# Fitting a minibinder to the surface of RutF

How can one small protein satisfy a cluster of arginines, a pocket lined with tyrosines, and a helical patch where greasy side chains sit among glutamates? That is the problem posed by this site on the FMN reductase (NADH) RutF. Our binder has 68 residues and meets it with two helices and the loops at either end.

The target sequence: MQMMSLEKEAAMETKTAEQRSLDYRNAMARLGAAVNIVTTDGAAGRAGFAATAVCSVSDNPPTLLVCLNRNASAYKVVKANGVICINTLAAHHEVLSTLFGGKTPAEERFAAGSWGVLETGAPVLEDALVSFDCRIREAHDGGTHDILICTVVDMKINAGDEALMYFNRRYRVL

The starting binder: HNFDGLSPAARARAQAQYAEEARYRALFREDLAARGLDPGDYSETELEQLFDQFLEEHYPEYEFDPFH

The two are predicted to dock like this:
Amino acid sequence: MQMMSLEKEAAMETKTAEQRSLDYRNAMARLGAAVNIVTTDGAAGRAGFAATAVCSVSDNPPTLLVCLNRNASAYKVVKANGVICINTLAAHHEVLSTLFGGKTPAEERFAAGSWGVLETGAPVLEDALVSFDCRIREAHDGGTHDILICTVVDMKINAGDEALMYFNRRYRVL
Amino acid sequence: HNFDGLSPAARARAQAQYAEEARYRALFREDLAARGLDPGDYSETELEQLFDQFLEEHYPEYEFDPFH
Repeated sequence: MQMMSLEKEAAMETKTAEQRSLDYRNAMARLGAAVNIVTTDGAAGRAGFAATAVCSVSDNPPTLLVCLNRNASAYKVVKANGVICINTLAAHHEVLSTLFGGKTPAEERFAAGSWGVLETGAPVLEDALVSFDCRIREAHDGGTHDILICTVVDMKINAGDEALMYFNRRYRVL
Repeated sequence: HNFDGLSPAARARAQAQYAEEARYRALFREDLAARGLDPGDYSETELEQLFDQFLEEHYPEYEFDPFH
């Protein structure tokens, strides 16, 4: 057969795209990552979300990135406030992460933790392993997500020794 | 799961989220059984991959991944 029909080619391409997405999610599940809660507060209000897509960019100046889903409830609030705090979670924070990663309303999410502030006003989790207080410098188009390039303007390091991780679609302790 | 130190409201919300996941995992186990498949024949990794495929195929509205 020299060529498949257009309908069969479209069906194969659609199935391939679905399989590629599934394969990608299965592969990414193998990439172990630290769990964070990203928070904001300001004129647009208080919001937060659970995140693993956080990466150091530079130590001079201190710069990190975080990926923010354009469909997340926090998206507009984060973008309008222009500040975030990255709160890296300790082993005892699994339930807190679950609340921030689900559909729980923002006020109820925040009620589950103890929060302070540093320089920007973004909520700082008092017992996080570390908090990175940031101003958003740039937002780049990542498709379904913005890639936020953030200047770290203050930090708080706490004494905890056990990190909360996500690997193989399960929370782990390191 | 450790709920120590959480307010009653936070505890209830977390319990509801865990119960929702448990319900979808039970539906997955029923699907495996209906297909004659034994979970004991699969590794943890394989079962999680099959679960993700099950959710995509039958319950695409359910967001299992908390990190989107």

Every structure and binding outcome here is a computer prediction, with nothing measured. Each variant is built from, and compared with, the best design so far, called the parent.

## 1. What does glutamine 53 to tyrosine do to affinity?

Nothing meaningful: predicted affinity holds steady. On the binder's second helix, Gln53 rests against target Leu22. Tyrosine keeps that contact and adds a hydrogen bond to target Asp23, but this may merely replace a bond to water. The parent stays.

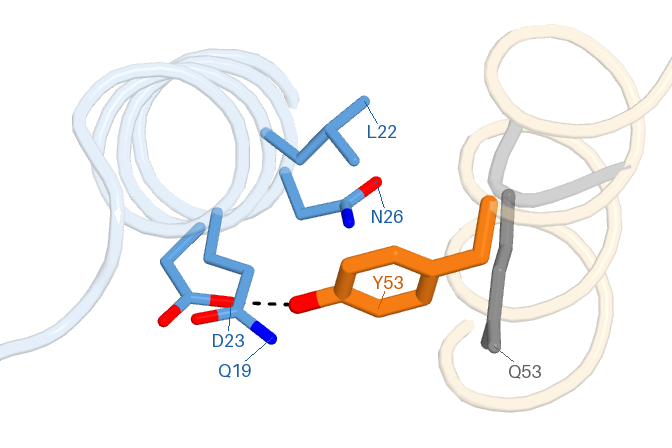
Glutamine 53 (gray) to tyrosine (orange), with target Gln19, Leu22, Asp23 and Asn26 in blue. Throughout, dashed lines are the polar contacts of just the one model drawn; the description keeps to bonds found in a majority of the models.

## 2. Is phenylalanine 64 to serine a gain, a loss or neutral?

A predicted gain, and Ser64 is carried forward. Phe64, in the binder's C-terminal loop, lies against target Arg169, whereas serine makes no lasting contact. The contacts alone do not explain why giving up the ring helps.

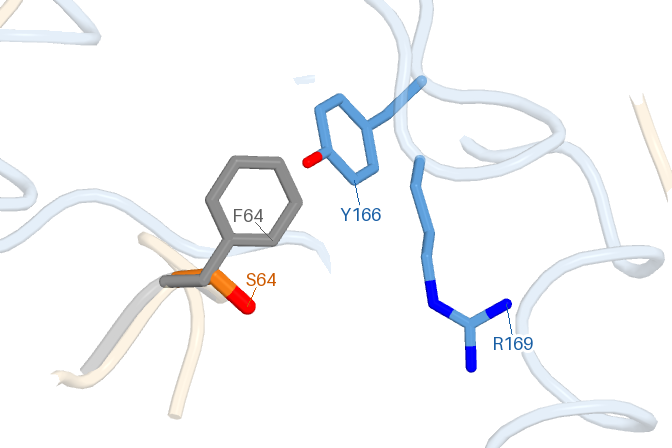
Phenylalanine 64 to serine, with target Tyr166 and Arg169.

## 3. Are glutamate 44 to glutamine and phenylalanine 67 to tyrosine worth keeping together?

No, predicted binding declines sharply. In the parent, Glu44 on the second helix forms salt bridges with target Arg170 and Arg172. Binder Phe67, in the C-terminal loop, sits in a pocket made of target Val35, Ala50, Ala51, Thr52, Tyr166 and Tyr171.

The variant cannot be placed reliably on the target. The lost charge, the added hydroxyl or both could be responsible.

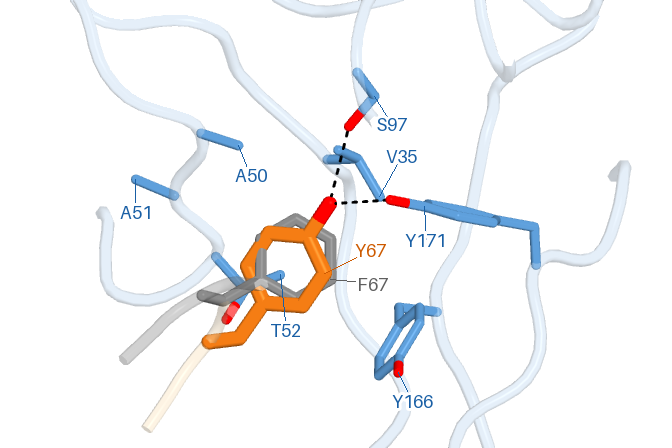
Phenylalanine 67 to tyrosine, with target residues including Val35, Tyr166 and Tyr171.

## 4. Does leucine 6 to glycine improve on the parent?

No, it is a predicted step backward. Leu6, in the N-terminal loop, leans on target Ala112, while glycine only grazes target Val95. The binder's first two residues gain hydrogen bonds to target Glu94, but its first helix loses some packing. Leucine may help hold this end in position, which flexible glycine would do poorly.

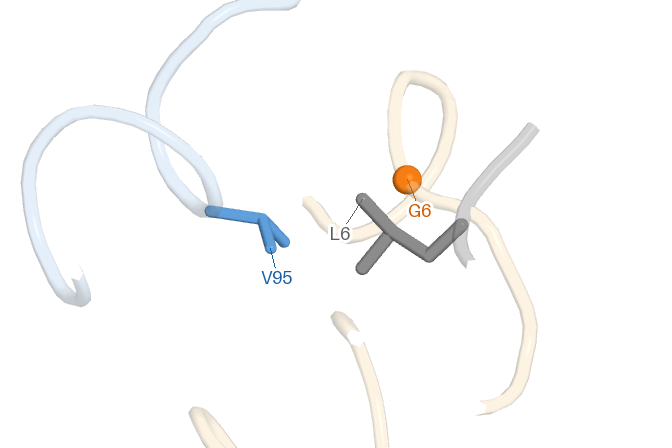
Leucine 6 to glycine near target Val95, with the parent overlaid on the new pose.

## 5. How does affinity change with phenylalanine 3 to serine plus phenylalanine 67 to leucine?

Predicted affinity falls steeply. The parent's Phe3, in the N-terminal loop, covers target Val95, and its Phe67 occupies the pocket. With both rings gone, no trustworthy bound arrangement emerges. Lost hydrophobic surface is a likely cause, though the cost cannot be divided between the substitutions.

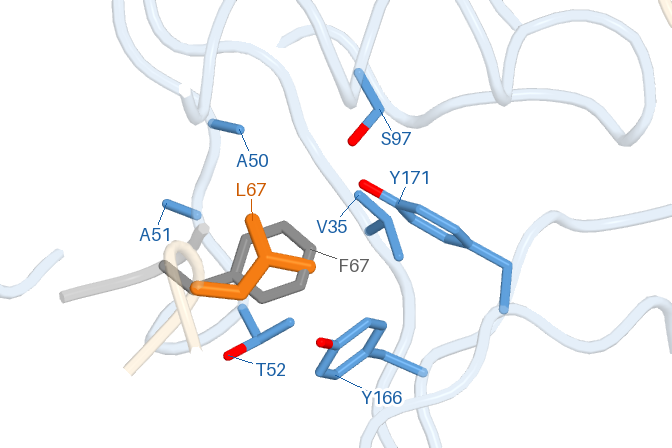
Phenylalanine 67 to leucine, with target residues including Val35, Tyr166 and Tyr171.

## 6. What is the verdict on phenylalanine 3 to isoleucine?

Unfavorable: weaker predicted binding. Isoleucine still touches target Val95, but binder Ala14 loses its contact with target Leu99. Being hydrophobic is apparently not enough, and a flat ring may seat this region better than a branched side chain.

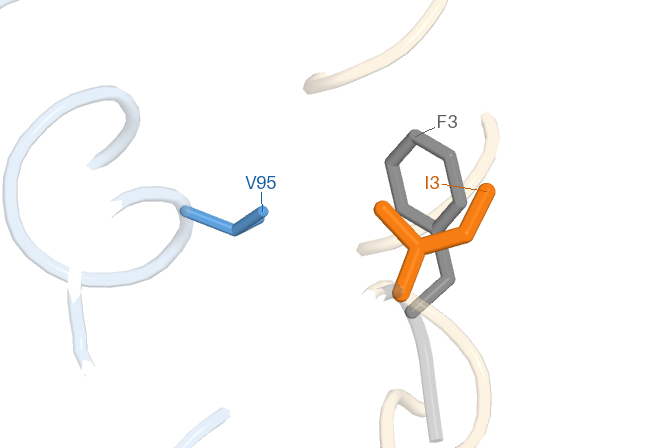
Phenylalanine 3 to isoleucine, with target Val95.

## 7. What does histidine 68 to glutamine do to affinity?

Very little, by prediction, so histidine stays. This last residue of the binder just brushes target Asn69. Glutamine hydrogen bonds to target Asn69 and His145, but through its backbone, which may be why the side chain makes so little difference.

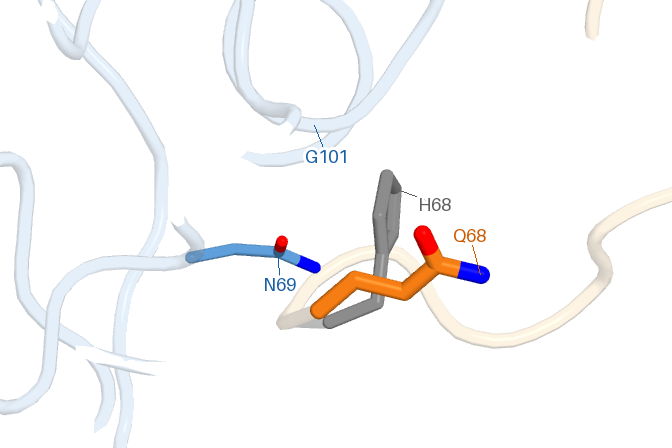
Histidine 68 to glutamine, with target Asn69 and Gly101.

## 8. Does serine 7 to proline count as a gain, a loss or neutral?

A gain in predicted binding, and Pro7 joins the parent. Serine in this loop has no stable partner on the target, while proline settles against target Ala111. Binder Ala9 also gains contact with target Glu108, and binder Tyr18 a hydrogen bond to target Glu94. Proline offers nonpolar surface and restricts the backbone, plausibly steadying the approach to the first helix.

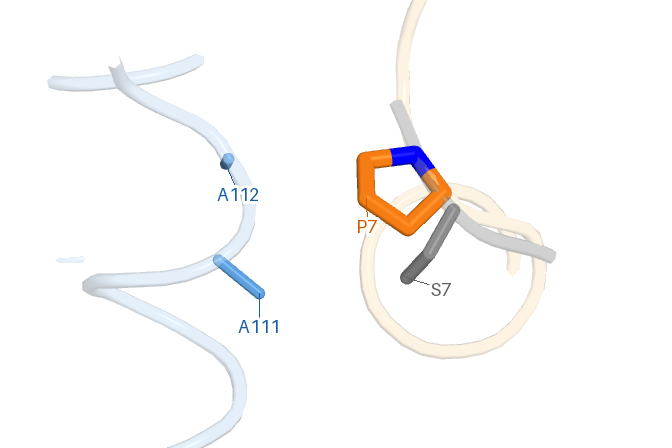
Serine 7 to proline, with target Ala111 and Ala112.

## 9. Would glutamine 49 to glutamate be worth keeping?

Not especially: predicted binding barely changes, and the parent stands. Both side chains reach from the second helix to target Asn26, and the new charge finds no salt bridge. Nearby, binder Thr45 loses its packing against target Arg30 at no evident cost.

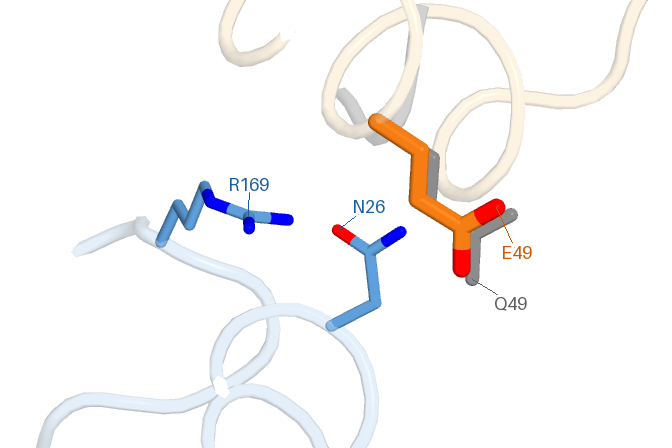
Glutamine 49 to glutamate, with target Asn26 and Arg169.

## 10. Is tyrosine 18 to tryptophan plus glutamate 44 to threonine an improvement?

No, it is predicted to be a large step backward. Tyr18, on the first helix, hydrogen bonds to target Glu94 and Thr98. Tryptophan lies against target Val95 and Thr98 but makes neither bond. Binder Thr44, short and uncharged, gives up both salt bridges and scarcely reaches target Arg170. Either set of lost polar contacts could account for the drop.

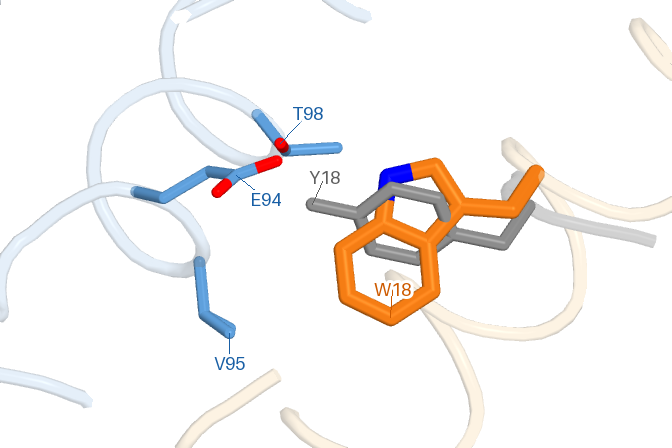
Tyrosine 18 to tryptophan, with target Glu94, Val95 and Thr98.

## 11. How does affinity respond to serine 64 to arginine?

Predicted affinity falls. The parent's Ser64 only skims target Tyr166, whereas arginine presses against target Arg169. Repulsion between the two positive charges probably outweighs the added contact.

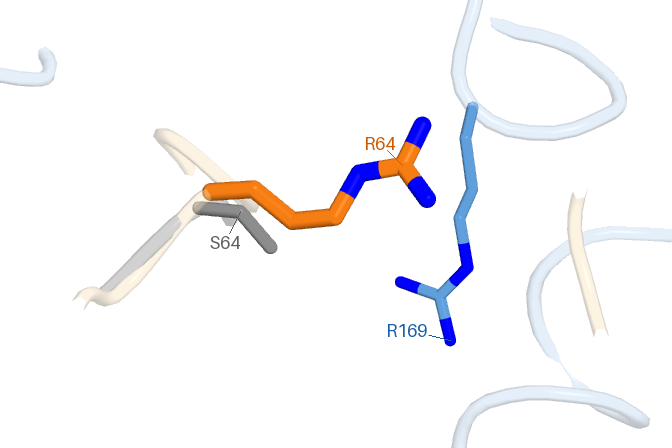
Serine 64 to arginine, with target Arg169.

## 12. What is the verdict on phenylalanine 67 to tyrosine alone?

Unfavorable: binding is predicted to weaken. Tyrosine stays in the pocket and hydrogen bonds to target Ser97 and Tyr171, but loses touch with target Val35. Its binder neighbors suffer too, with Pro66 leaving target Tyr166 and His68 losing a backbone hydrogen bond to target Asn69. Making room for the hydroxyl seems to disturb the loop.

The loss is milder than in variant 3, suggesting that removing Glu44's charge adds to the damage there, although the parents differ at position 7.

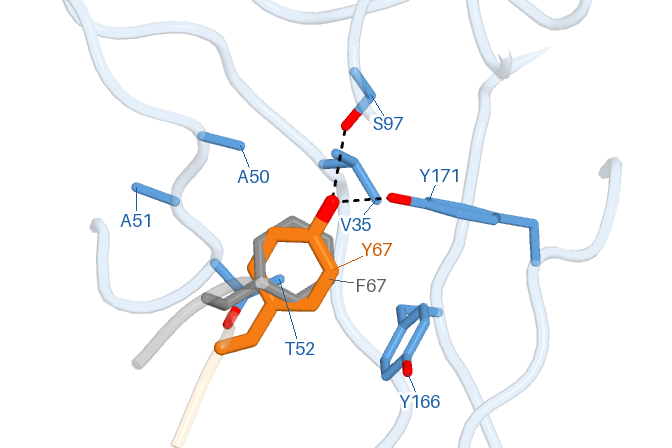
Phenylalanine 67 to tyrosine, with target residues including Val35, Ser97 and Tyr171.

## 13. What do arginine 13 to proline and glutamate 56 to aspartate do to affinity?

Together they lower predicted affinity. Arg13, on the first helix, stretches along target Thr104, Pro105 and Glu108, forming a salt bridge with the last. Proline touches only Glu108, and the binder's N-terminal contacts shift. On the second helix, Asp56 forms a salt bridge with target Arg25, which Glu56 hardly contacts in this parent. Proline's tendency to disrupt helices makes it the likelier cause, but this pair alone cannot show that.

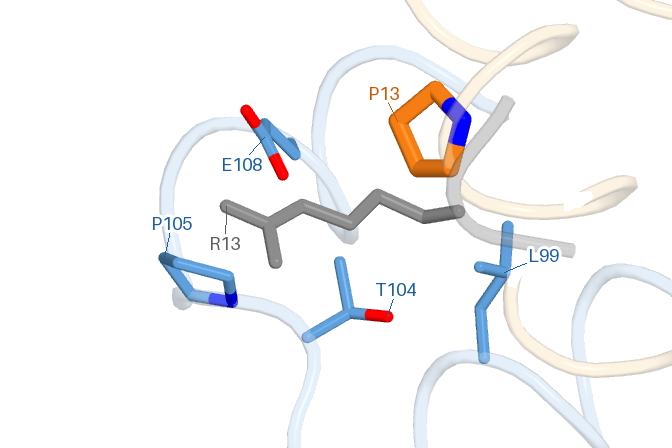
Arginine 13 to proline, with target Leu99, Thr104, Pro105 and Glu108.

## 14. Is serine 64 to aspartate a gain, a loss or neutral?

A predicted loss. Serine's faint contact with target Tyr166 disappears, and aspartate finds no steady partner, so the contacts explain little. Since serine outranks phenylalanine, arginine and aspartate, this loop position seems to prefer a small, uncharged residue.

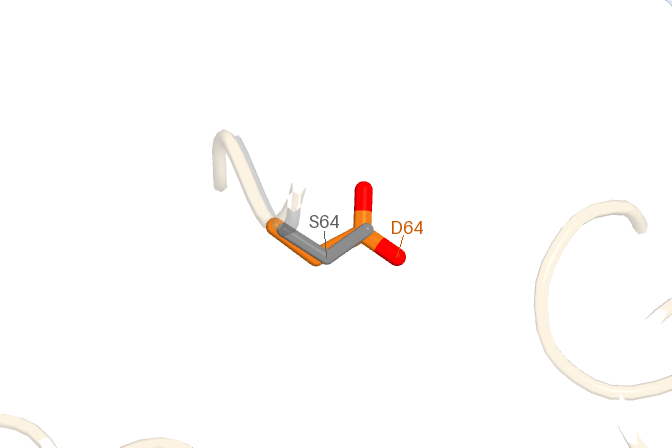
Serine 64 to aspartate, with no target residue near enough to draw.

## 15. Are arginine 13 to tyrosine and glutamate 56 to aspartate worth keeping together?

Yes, predicted binding improves, and both are kept. Tyrosine preserves arginine's packing against target Thr104, Pro105 and Glu108 without the salt bridge, although binder Gln17 loses its hydrogen bond to target Thr104. Binder Asp56 again pairs with target Arg25.

Variant 13 shares Asp56, so tyrosine is clearly favored over proline, perhaps because it retains the broad contact and suits a helix better. The gain over the parent could still come from either substitution.

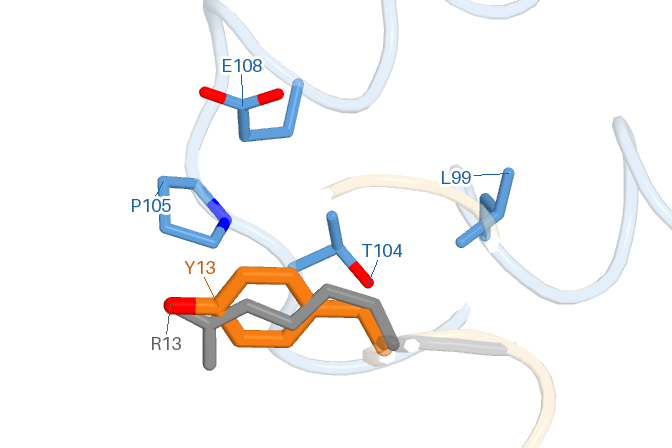
Arginine 13 to tyrosine, with target Leu99, Thr104, Pro105 and Glu108.

## What RutF wants from a binder

The best design is variant 15, which carries Pro7, Tyr13, Asp56 and Ser64 and is predicted to bind far better than the start.

Its sequence: HNFDGLPPAARAYAQAQYAEEARYRALFREDLAARGLDPGDYSETELEQLFDQFLDEHYPEYESDPFH

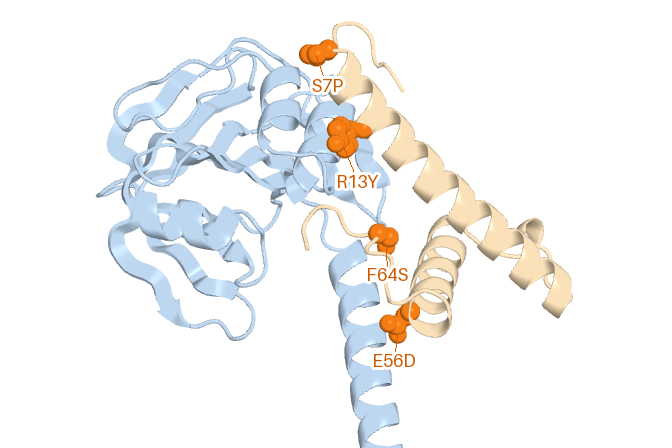
The final complex, with the target pale blue, the binder pale orange and side chains that differ from the start as orange spheres.

In the pocket, the predictions favor phenylalanine at binder position 67, with Pro66 alongside and a small, neutral residue at 64. They disfavor a hydroxyl on that ring, and bulk or either charge at 64.

Along the helical patch, they favor nonpolar contacts from the binder's Phe3, Leu6 and Pro7, and discourage isoleucine at 3 or glycine at 6. Position 13 appears to need a side chain large enough to span target Thr104, Pro105 and Glu108, which proline does not do. Binder Tyr18 supplies hydrogen bonds that look worth preserving, though it is never changed alone.

Facing the arginines, the favored design is acidic: binder Glu44 and Glu48 pair with target Arg170, Glu44 also with target Arg172, Asp52 with target Arg25 and Arg169, and Asp56 with target Arg25. Both variants that neutralize position 44 fare far worse, albeit each with a second substitution, so that charge is safest left in place. Extra hydrogen bonds at binder positions 53, 67 and 68 bring no predicted gain, which suggests attending to shape and charge before adding more.